# Side-chain changes in a nanobody against an Impact N-terminal domain-containing protein

The target was an Impact N-terminal domain-containing protein from the Terrabacteria group, possibly a single domain of it.

Target sequence: MKLLNTYTLEVKKSKFICYYYEVNTVEEVKNIIESLKKEHKKARHIPYAYKIDQIIKKSDDKEPSGTSGMPILNIIEKNNLNHVLIAVVRYFGGIKLGAGGLIRAYGNAAKEGIKVN

Starting nanobody, numbered sequentially along the chain: EVQLVESGGGLVQAGGFLRLSCELRGSTLGNVFIAWFRQAPGKEREFVAGMGDEPVYEEFVKGRFTISRDNAKSTVYLQMSSLKPEDTAIYFCARLGVLPSLPDSADDFYWGRGTQVTVSS

The predicted pose of the binder on its target:
């Protein structure tokens, strides 16, 4: 597994920290997610999506249904990425974004997170 | 080849109701996320409601609208009630592009053409 990029987006004082990984196995994904939970113990949400050939998974991690995992997976699919994990750590900034705001924030964080250079 | 076809818009009096339909042609609903957005004159498109595994609603809906799906008809519905003049807008059906066979687009969504909803006082 290899960390390819990180990107931080701020929206209404909420922080969205995108971690973009190359991964080869589901076990690597599990280890990365556990590591992010340990590093970000105060974060209430770490939504993610990954694709490893035919294995495609997404998680909203207690965000409202469809507002986080699906926007992230959409970025993987639109860019024809494979053997990747995108995880986004969210810290709530005190201002609610609404469901539409979350969809846009998670999608934008992932979209910028995959820009490697 | 894959199309989103909206219907059910029209003119209605305040307090009335409408049912909007969004048919996904050329594909099945499957595990896609279908959403309704709206755009009033001079405003940006705003999220109204979405349907993946479960419904999700924007705050201004306040239980007045209900989103549902019929997989057999490849259709998502927006049941609108207690309509207000402020709900006047073009309502767009939109789909996140998670199907690999769809053409890529410049934005995150594949959009239908929209259906006009006009609520008179």
């Amino acid at each position: 597994m290899k960390l390819l990029n990180t990107y931080t987006l701020e929206v209404k004082k909420s922080k969205f920290i995108c971690y973009y990984y190359e991964v080869n196995t589901v076990e690597e994904v599990k280890n990365i997610i556990e590591s992010l939970k340990k590093e970000h113990k105060k974060a209430r949400h770490i939504p993610y999506a990954y694709k490893i050939d035919q294995i495609i998974k997404k998680s909203d991690d207690k965000e409202p249904s469809g507002t986080s995992g699906m926007p992230i997976l959409n970025i993987i699919e639109k860019n024809n990425l494979n053997h990747v994990l995108i995880a986004v750590v969210r810290y709530f900034g005190g201002i609610k974004l609404g469901a539409g705001g979350l969809i846009r924030a998670y999608g934008n964080a992932a979209k910028e997170g995959i820009k490697v250079n | 080849e894959v199309q989103l076809v909206e219907s059910g818009g029209g003119l209605v009096q305040a307090g009335g109701f409408l049912r909007l339909s969004c048919e996904l042609r050329g594909s099945t609903l499957g595990n896609v996320f279908i959403a309704w957005f709206r755009q009033a004159p001079g405003k940006e498109r705003e999220f109204v409601a979405g349907m993946g595994d479960e419904p999700v609603y924007e705050e201004f809906v306040k239980g007045r609208f209900t989103i549902s799906r019929d997989n057999a008809k490849s259709t998502v519905y927006l049941q609108m009630s207690s309509l207000k003049p402020e709900d006047t807008a073009i309502y767009f059906c939109a789909r996140l592009g998670v199907l690999p066979s769809l053409p890529d687009s410049a934005d995150d969504f594949y959009w239908g053409r929209g259906t006009q909803v006009t609520v008179s006082s």

All structures and binding effects described here were predicted by computation, and none was measured in a laboratory.

## S105N

The predicted effect of S105N was neutral. In the binder's third complementarity-determining region (CDR3), S105 had only grazed target K78. Asparagine formed a backbone hydrogen bond to that lysine, and binder V98 also packed against it. These contacts brought no net benefit, so the starting design was kept.

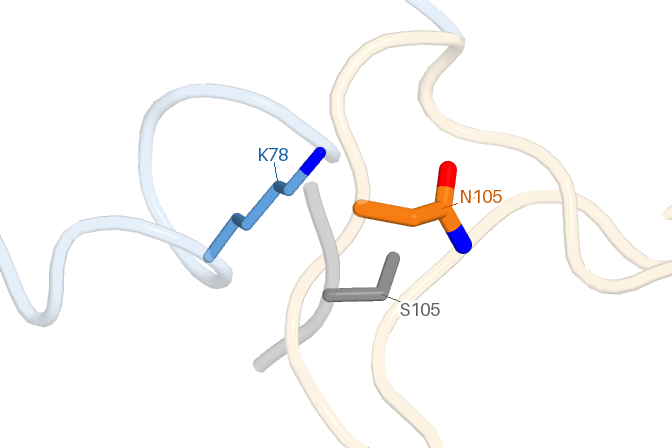
S105N beside target K78, with the old side chain in gray, the new one in orange and target residues in blue. Each close-up shows one of several predicted models, with close polar atoms joined by dashes; the discussion ignores those that don't recur across predictions.

## D107G

D107G gave a much poorer predicted binder and was discarded. The CDR3 aspartate had made only marginal contact with target K78, yet the glycine variant could not be placed reliably on the target. So small a contact did not explain the loss. Glycine may have loosened the loop, or the negative charge may have been useful near the lysine.

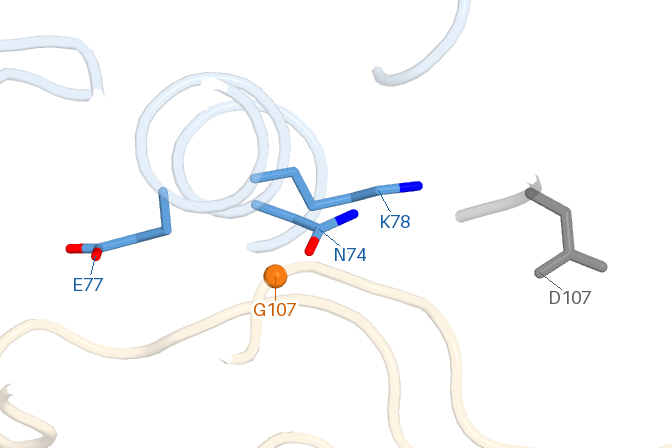
D107G overlaid on the earlier pose, near target N74, E77 and K78.

## F109H

The predicted effect of F109H was negative, and the change was dropped. In CDR3, F109 had packed against I103 on a target helix, whereas histidine left the binding mode uncertain. Its smaller, more polar ring was probably a less suitable partner for isoleucine.

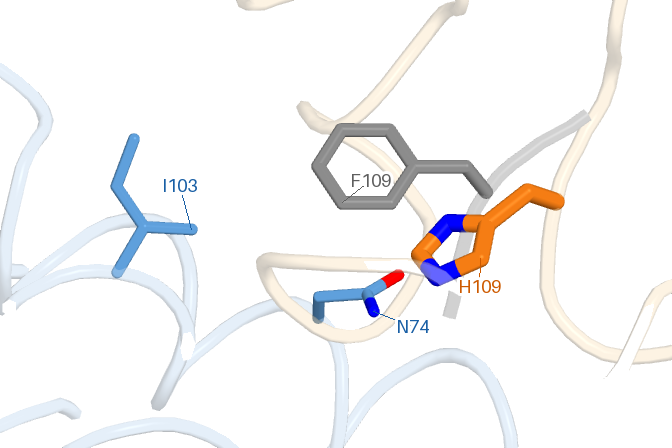
F109H overlaid on the earlier pose, near target N74 and I103.

## V56A

V56A had a strongly negative predicted effect and was not kept. The CDR2 valine had rested against T67 in a target loop, and with alanine no dependable complex emerged. A lone methyl group may have been too short to fill that space.

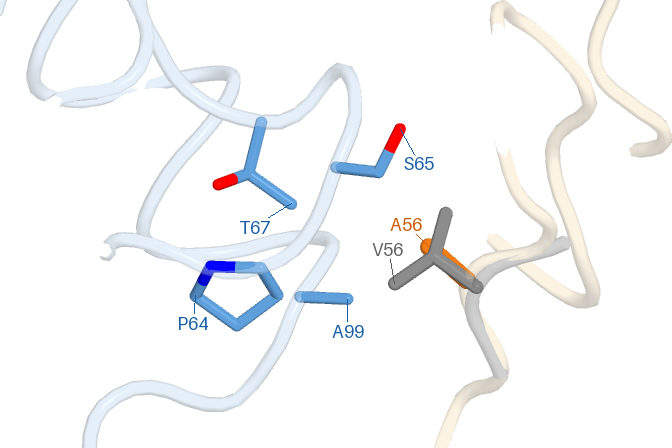
V56A beside target P64, S65, T67 and A99.

## E58D

The E58D variant was a far poorer predicted binder, so glutamate stayed. Binder E58, in CDR2, had packed against target G98 and hydrogen-bonded to the backbone of target A99 and G100. With aspartate, the docking became uncertain. Exposed backbone amides at the start of a helix suit a carboxylate, but this one, a methylene shorter, probably could not reach them.

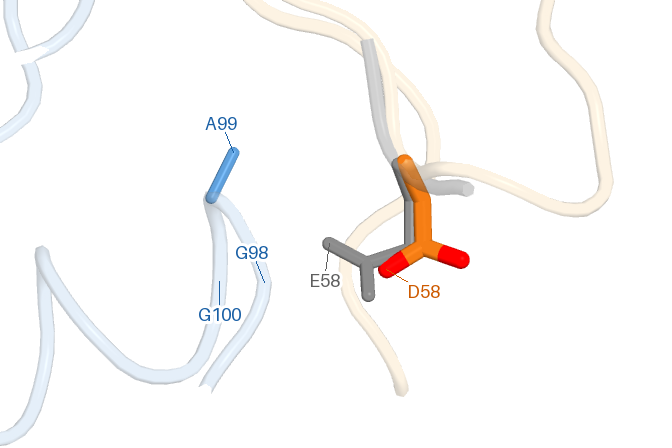
E58D overlaid on the earlier pose, near target G98, A99 and G100.

## P100S

For P100S the predicted effect was negative, and the starting design stood. This CDR3 proline had no consistent contact with the target, but the serine variant lacked a well-defined binding mode. Contacts offered no explanation, leaving a shift in loop shape as one possibility.

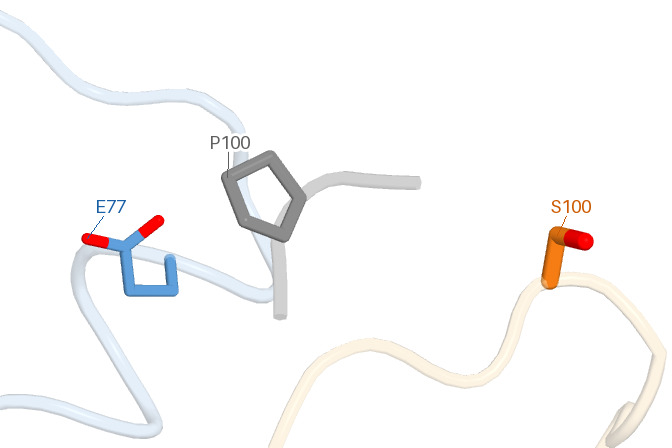
P100S overlaid on the earlier pose, near target E77.

## D108L

D108L produced a better predicted binder and became the best design so far. Binder D108, in CDR3, had formed salt bridges with target K78 and K111 and a backbone hydrogen bond to target N74. Leucine instead packed against target R104 and G107, while binder V98 gained contact with target K78.

A glycine in a helix leaves room for a neighboring side chain, and the stem of an arginine offers nonpolar surface. Covering this patch was apparently worth more than the salt bridges, whose attraction is partly offset by the cost of stripping water from the charges.

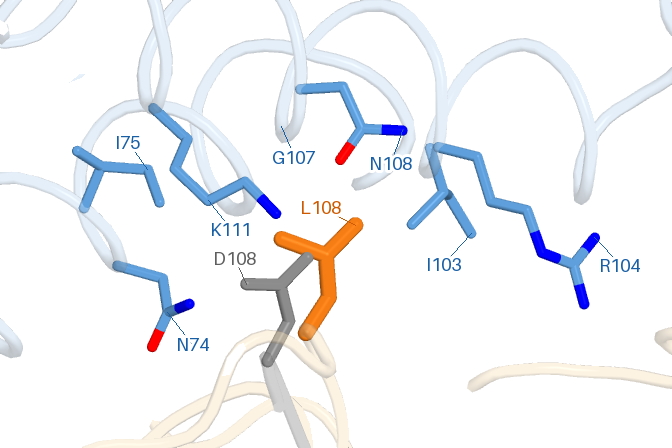
D108L among target N74, I75, I103, R104, G107, N108 and K111.

## V32P/F33V/G97A

Together, V32P/F33V/G97A had a strongly negative predicted effect and were rejected. In CDR1, V32 had brushed target M70, and F33 had packed against target G66, M70 and I103. In CDR3, G97 had made a backbone hydrogen bond to target N74. The variant had no trustworthy placement. Losing the aromatic ring was a plausible cause, although proline or alanine could also have distorted the loops.

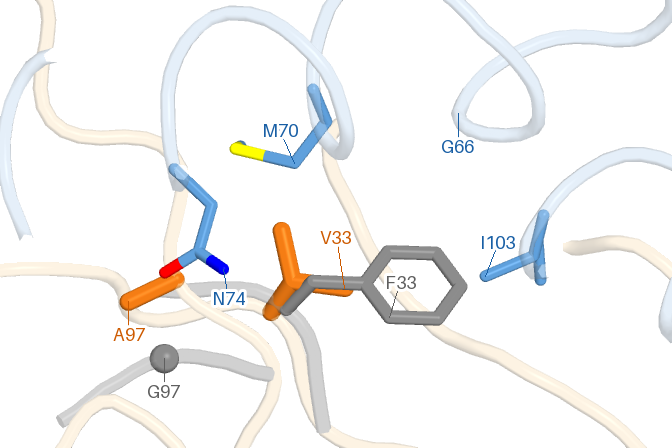
F33V and G97A overlaid on the earlier pose, near target G66, M70, N74 and I103.

## E58G

E58G made a poorer predicted binder and was set aside. The binder's glutamate had packed against target G98 and hydrogen-bonded to the backbone of target A99, while glycine kept no lasting contact. As with aspartate, the result suggested that a side chain had to reach this backbone.

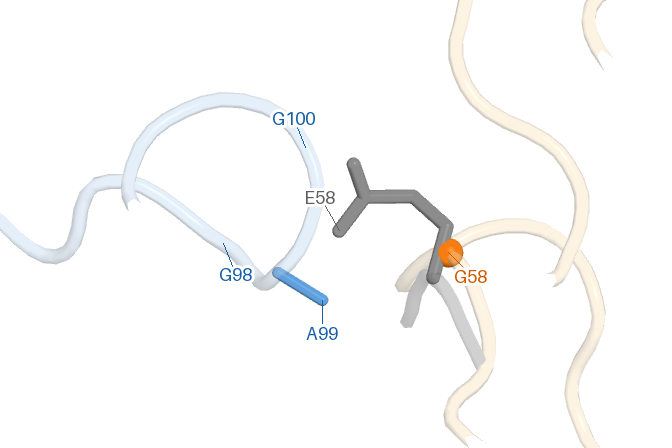
E58G beside target G98, A99 and G100.

## E58I

The predicted effect of E58I was strongly negative, and glutamate was again retained. In place of the contacts with target G98 and A99, isoleucine gave no credible binding mode. Its branched hydrocarbon could supply bulk but could not accept a hydrogen bond, so the site seemed to need polarity as well as length.

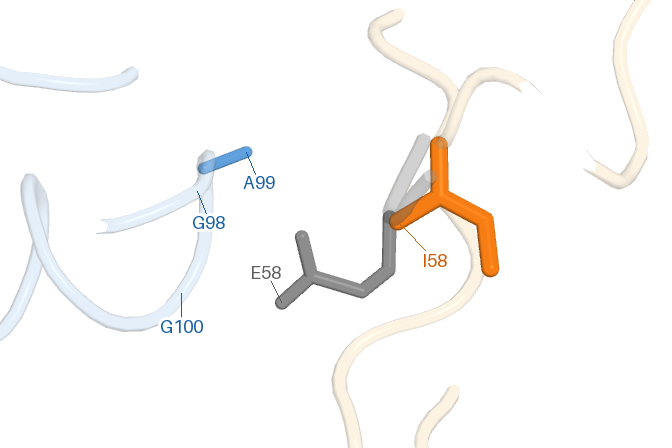
E58I beside target G98, A99 and G100.

## V56T/E58Y/L96M

V56T/E58Y/L96M yielded a much poorer predicted binder and was not carried forward. Binder V56 had lightly touched target P64, S65, T67 and A99, and binder E58 had bonded to the target A99 backbone. In CDR3, L96 had packed against target M70, P71 and N74. The variant's position on the target was unresolved. Earlier results made the loss of glutamate a likely contributor, but the other changes could not be judged separately.

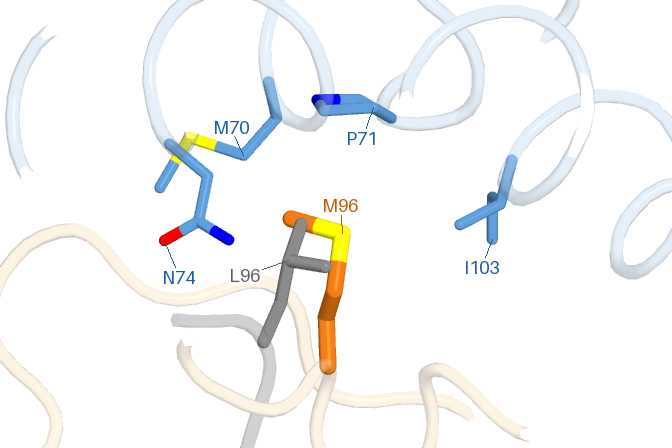
L96M beside target M70, P71, N74 and I103.

## P100G

P100G had an essentially neutral predicted effect, and the D108L design remained the best so far. Neither proline nor glycine at this CDR3 position held a persistent contact with the target. This version of the loop apparently tolerated the extra freedom, although the contacts did not show why serine had fared worse in the starting design.

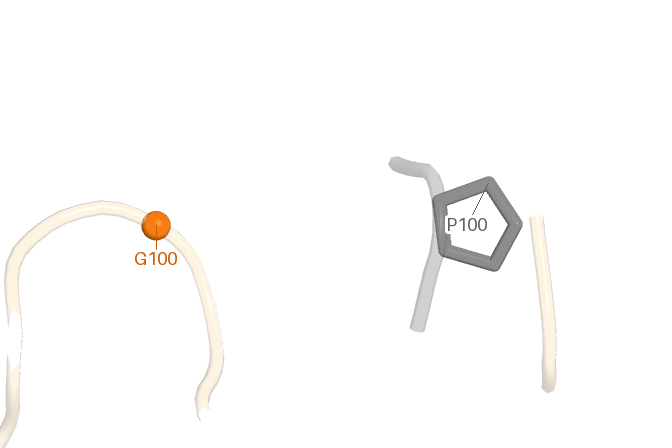
P100G with the earlier binder overlaid on the new pose and no target residue close enough to draw.

## D53N/V98F/S105N

The combined predicted effect of D53N/V98F/S105N was negative, and none was adopted. In CDR2, replacing D53 with neutral asparagine removed a salt bridge to K58 on a target strand. In CDR3, V98 had packed against target K78, whereas phenylalanine lay against target E77. Binder residue 105 made a backbone hydrogen bond to target K78 as either serine or asparagine. Since S105N alone had been neutral earlier, the lost charge pair or the bulky ring was the likelier cause.

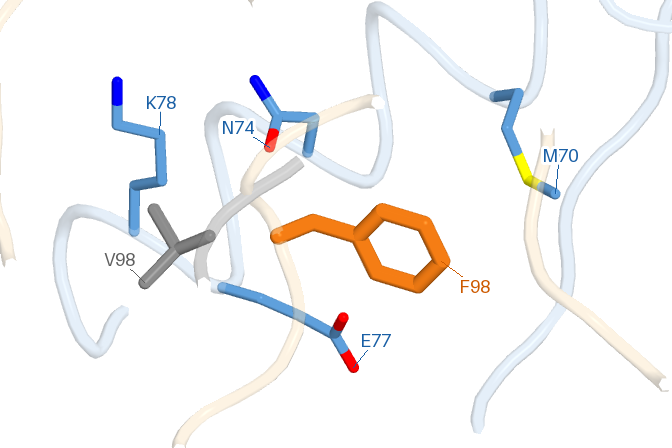
V98F near target M70, N74, E77 and K78, with the earlier binder overlaid on the new pose.

## V98G/S101G/L102G

V98G/S101G/L102G gave a better predicted binder, which became the best design so far. Binder residue 98 exchanged its packing against target K78 for a backbone hydrogen bond to target E77. Binder residues 101 and 102, previously without stable contacts, now both grazed target K78, and 101 also brushed E77. Binder L96 lost its packing against target M70.

Removing these side chains may have let the CDR3 backbone settle closer to the target helix, though no single glycine could be given the credit.

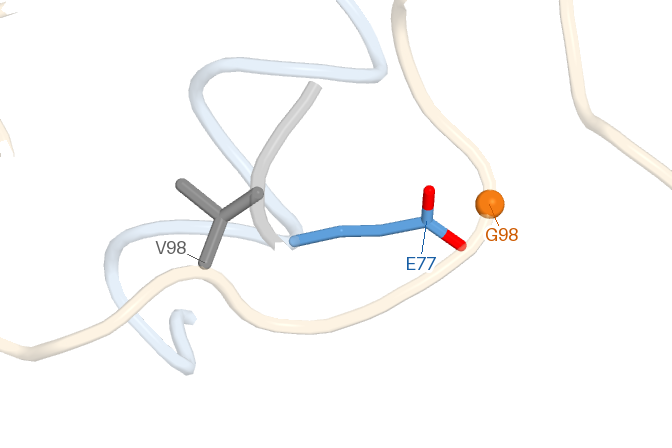
V98G near target E77, with the earlier binder overlaid on the new pose.

## D104E

The predicted effect of D104E was positive, making this variant the best design so far. Neither acid at this CDR3 position was in regular contact with the target. Elsewhere, binder F33 gained a backbone hydrogen bond to target N74, and binder L96 packed against target I75. Binder E54 also came close to target D60, a potentially repulsive pairing. The benefit was probably indirect, with the longer side chain altering how the loop sat.

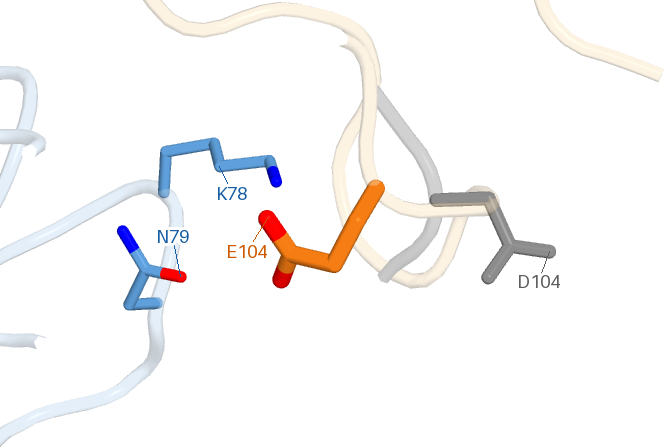
D104E near target K78 and N79.

## P100G

In this background, P100G had a strongly negative predicted effect, and proline was kept. Both residues only skimmed target K78. Binder F33 lost its backbone hydrogen bond to target N74, and binder V56 lost its packing against target G66.

Other shifts looked favorable. Binder L96 packed against target M70, binder F109 packed against target I103, and binder D107 made a backbone hydrogen bond to target K78. Binder E54 also moved away from target D60. The contacts therefore did not readily explain the decline. With glycines now at binder positions 98, 101 and 102, the loop may have depended on a proline it could previously spare.

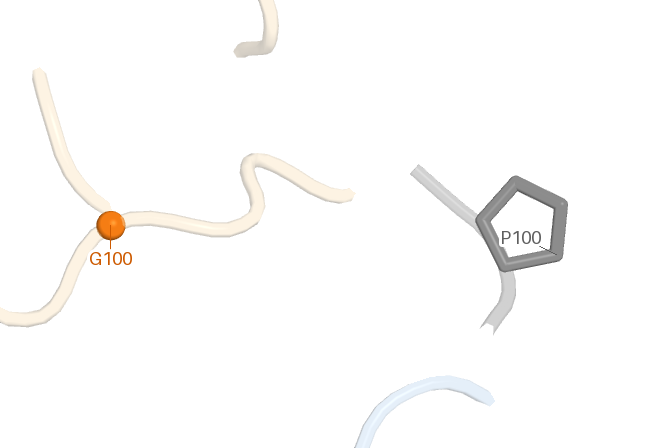
P100G with the earlier binder overlaid on the new pose and no target residue near enough to show.

## G52K/V56P/P100F

G52K/V56P/P100F was a far poorer predicted binder and was discarded. In CDR2, G52 had sat just within reach of target M70, and V56 had packed against target G66. In CDR3, P100 had grazed target K78. No convincing complex was obtained for the variant. Lysine may have crowded the interface, and moving proline into one loop and out of another may have reshaped both.

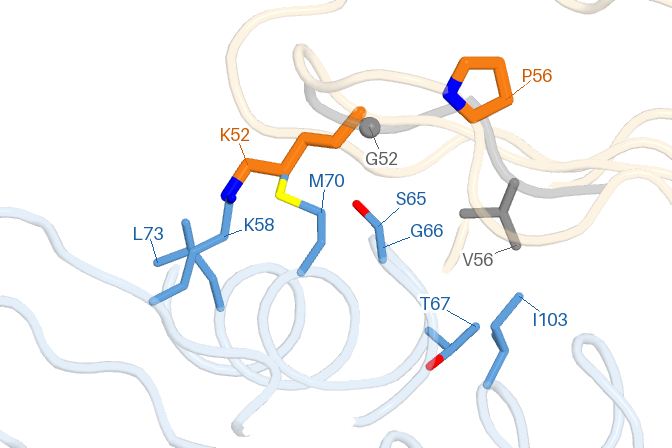
V56P and G52K overlaid on the earlier pose, near target K58, S65, G66, T67, M70, L73 and I103.

## F33L/Y57V/E104P

The predicted effect of F33L/Y57V/E104P was strongly negative, so the changes were dropped. Binder F33 had spanned target M70, N74 and I103, with a backbone hydrogen bond to N74, but leucine reached only I103. In CDR2, Y57V removed a faint contact with target A99. Binder residue 104 still had no consistent contact.

Binder E54 left target D60 but lost a hydrogen bond to target S65, and binder V56 no longer packed against target G66. New packing by binder E58, L96 and F109, against target A99, M70 and I103 respectively, did not compensate. The smaller side chain at 33 was a plausible cause, though it was not tested alone.

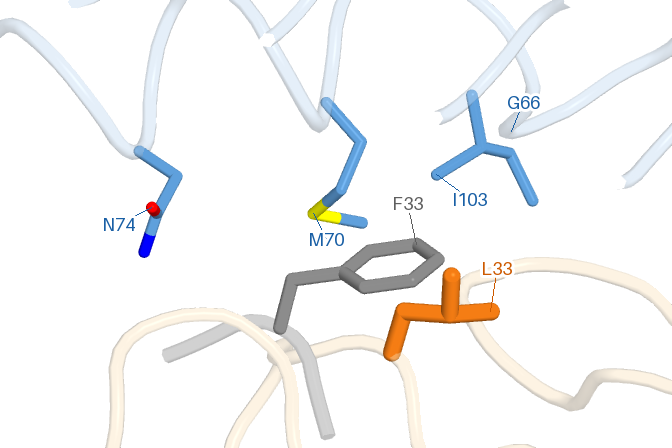
F33L beside target G66, M70, N74 and I103.

## L96D/G97D/F109L

L96D/G97D/F109L resulted in a much poorer predicted binder and was rejected. In CDR3, L96 had packed against target P71, N74 and I75, with a backbone hydrogen bond to N74. Binder G97 had lightly touched target I75 and K78, and binder F109 had brushed target I103 and R104. The variant could not be docked with confidence. Placing carboxylates against a largely nonpolar helix face was probably costly, although the changes were not separated.

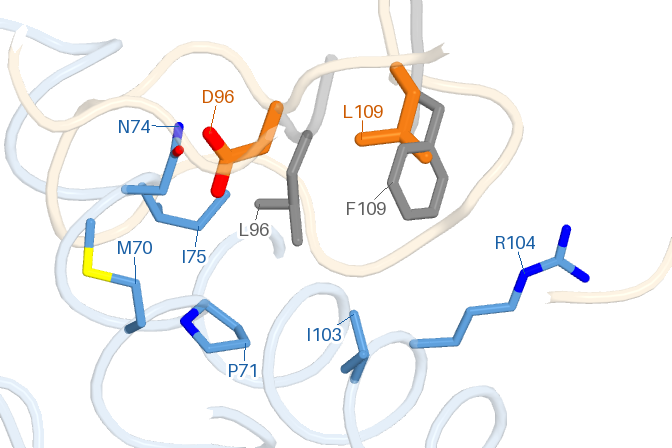
L96D and F109L overlaid on the earlier pose, near target M70, P71, N74, I75, I103 and R104.

## What the predictions favored

The best design overall carried V98G/S101G/L102G/D104E/D108L. It was a far better predicted binder than the starting nanobody, and its interface was modelled with confidence.

Final sequence: EVQLVESGGGLVQAGGFLRLSCELRGSTLGNVFIAWFRQAPGKEREFVAGMGDEPVYEEFVKGRFTISRDNAKSTVYLQMSSLKPEDTAIYFCARLGGLPGGPESADLFYWGRGTQVTVSS

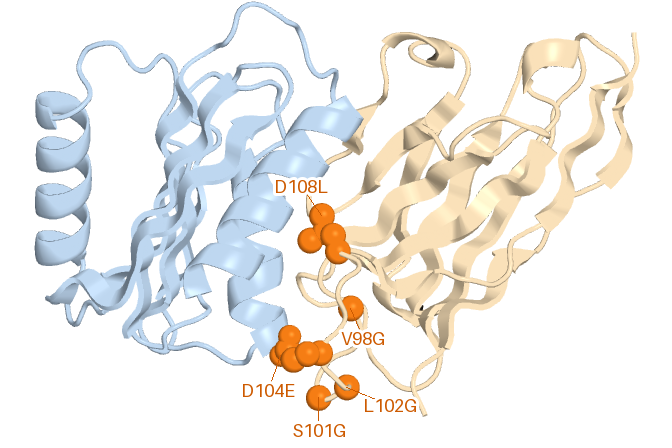
The final complex, with the target in pale blue, the binder in pale orange and the side chains that differ from the start as orange spheres.

The predictions favored hydrophobic side chains against the target's helices. Binder F33 covered target M70, N74 and I103, and framework F47, which was never varied, covered target A99, G100 and I103. Binder L96 lay against target P71, N74 and I75. At binder position 108, leucine was preferred to aspartate and packed against target R104, G107 and N108.

Polar contacts surrounded this core. The best-supported requirement was glutamate at binder position 58, long enough to bond to the backbone of target A99 and G100. Binder D53 paired with target K58, while binder N31 and E54 hydrogen-bonded to target E77 and S65, respectively. Binder residues 105 to 107 held target K111 through backbone hydrogen bonds. In CDR3, the predictions favored glycines at 98, 101 and 102 as a set, together with proline at 100 and glutamate at 104.

The predictions argued against shortening or replacing binder E58, trimming V56 to alanine, putting histidine at 109, and adding glycine at 107 or, in the glycine-rich loop, at 100. Less directly, because the evidence came from combined changes, they also disfavored shrinking binder F33 or placing acids at binder positions 96 and 97.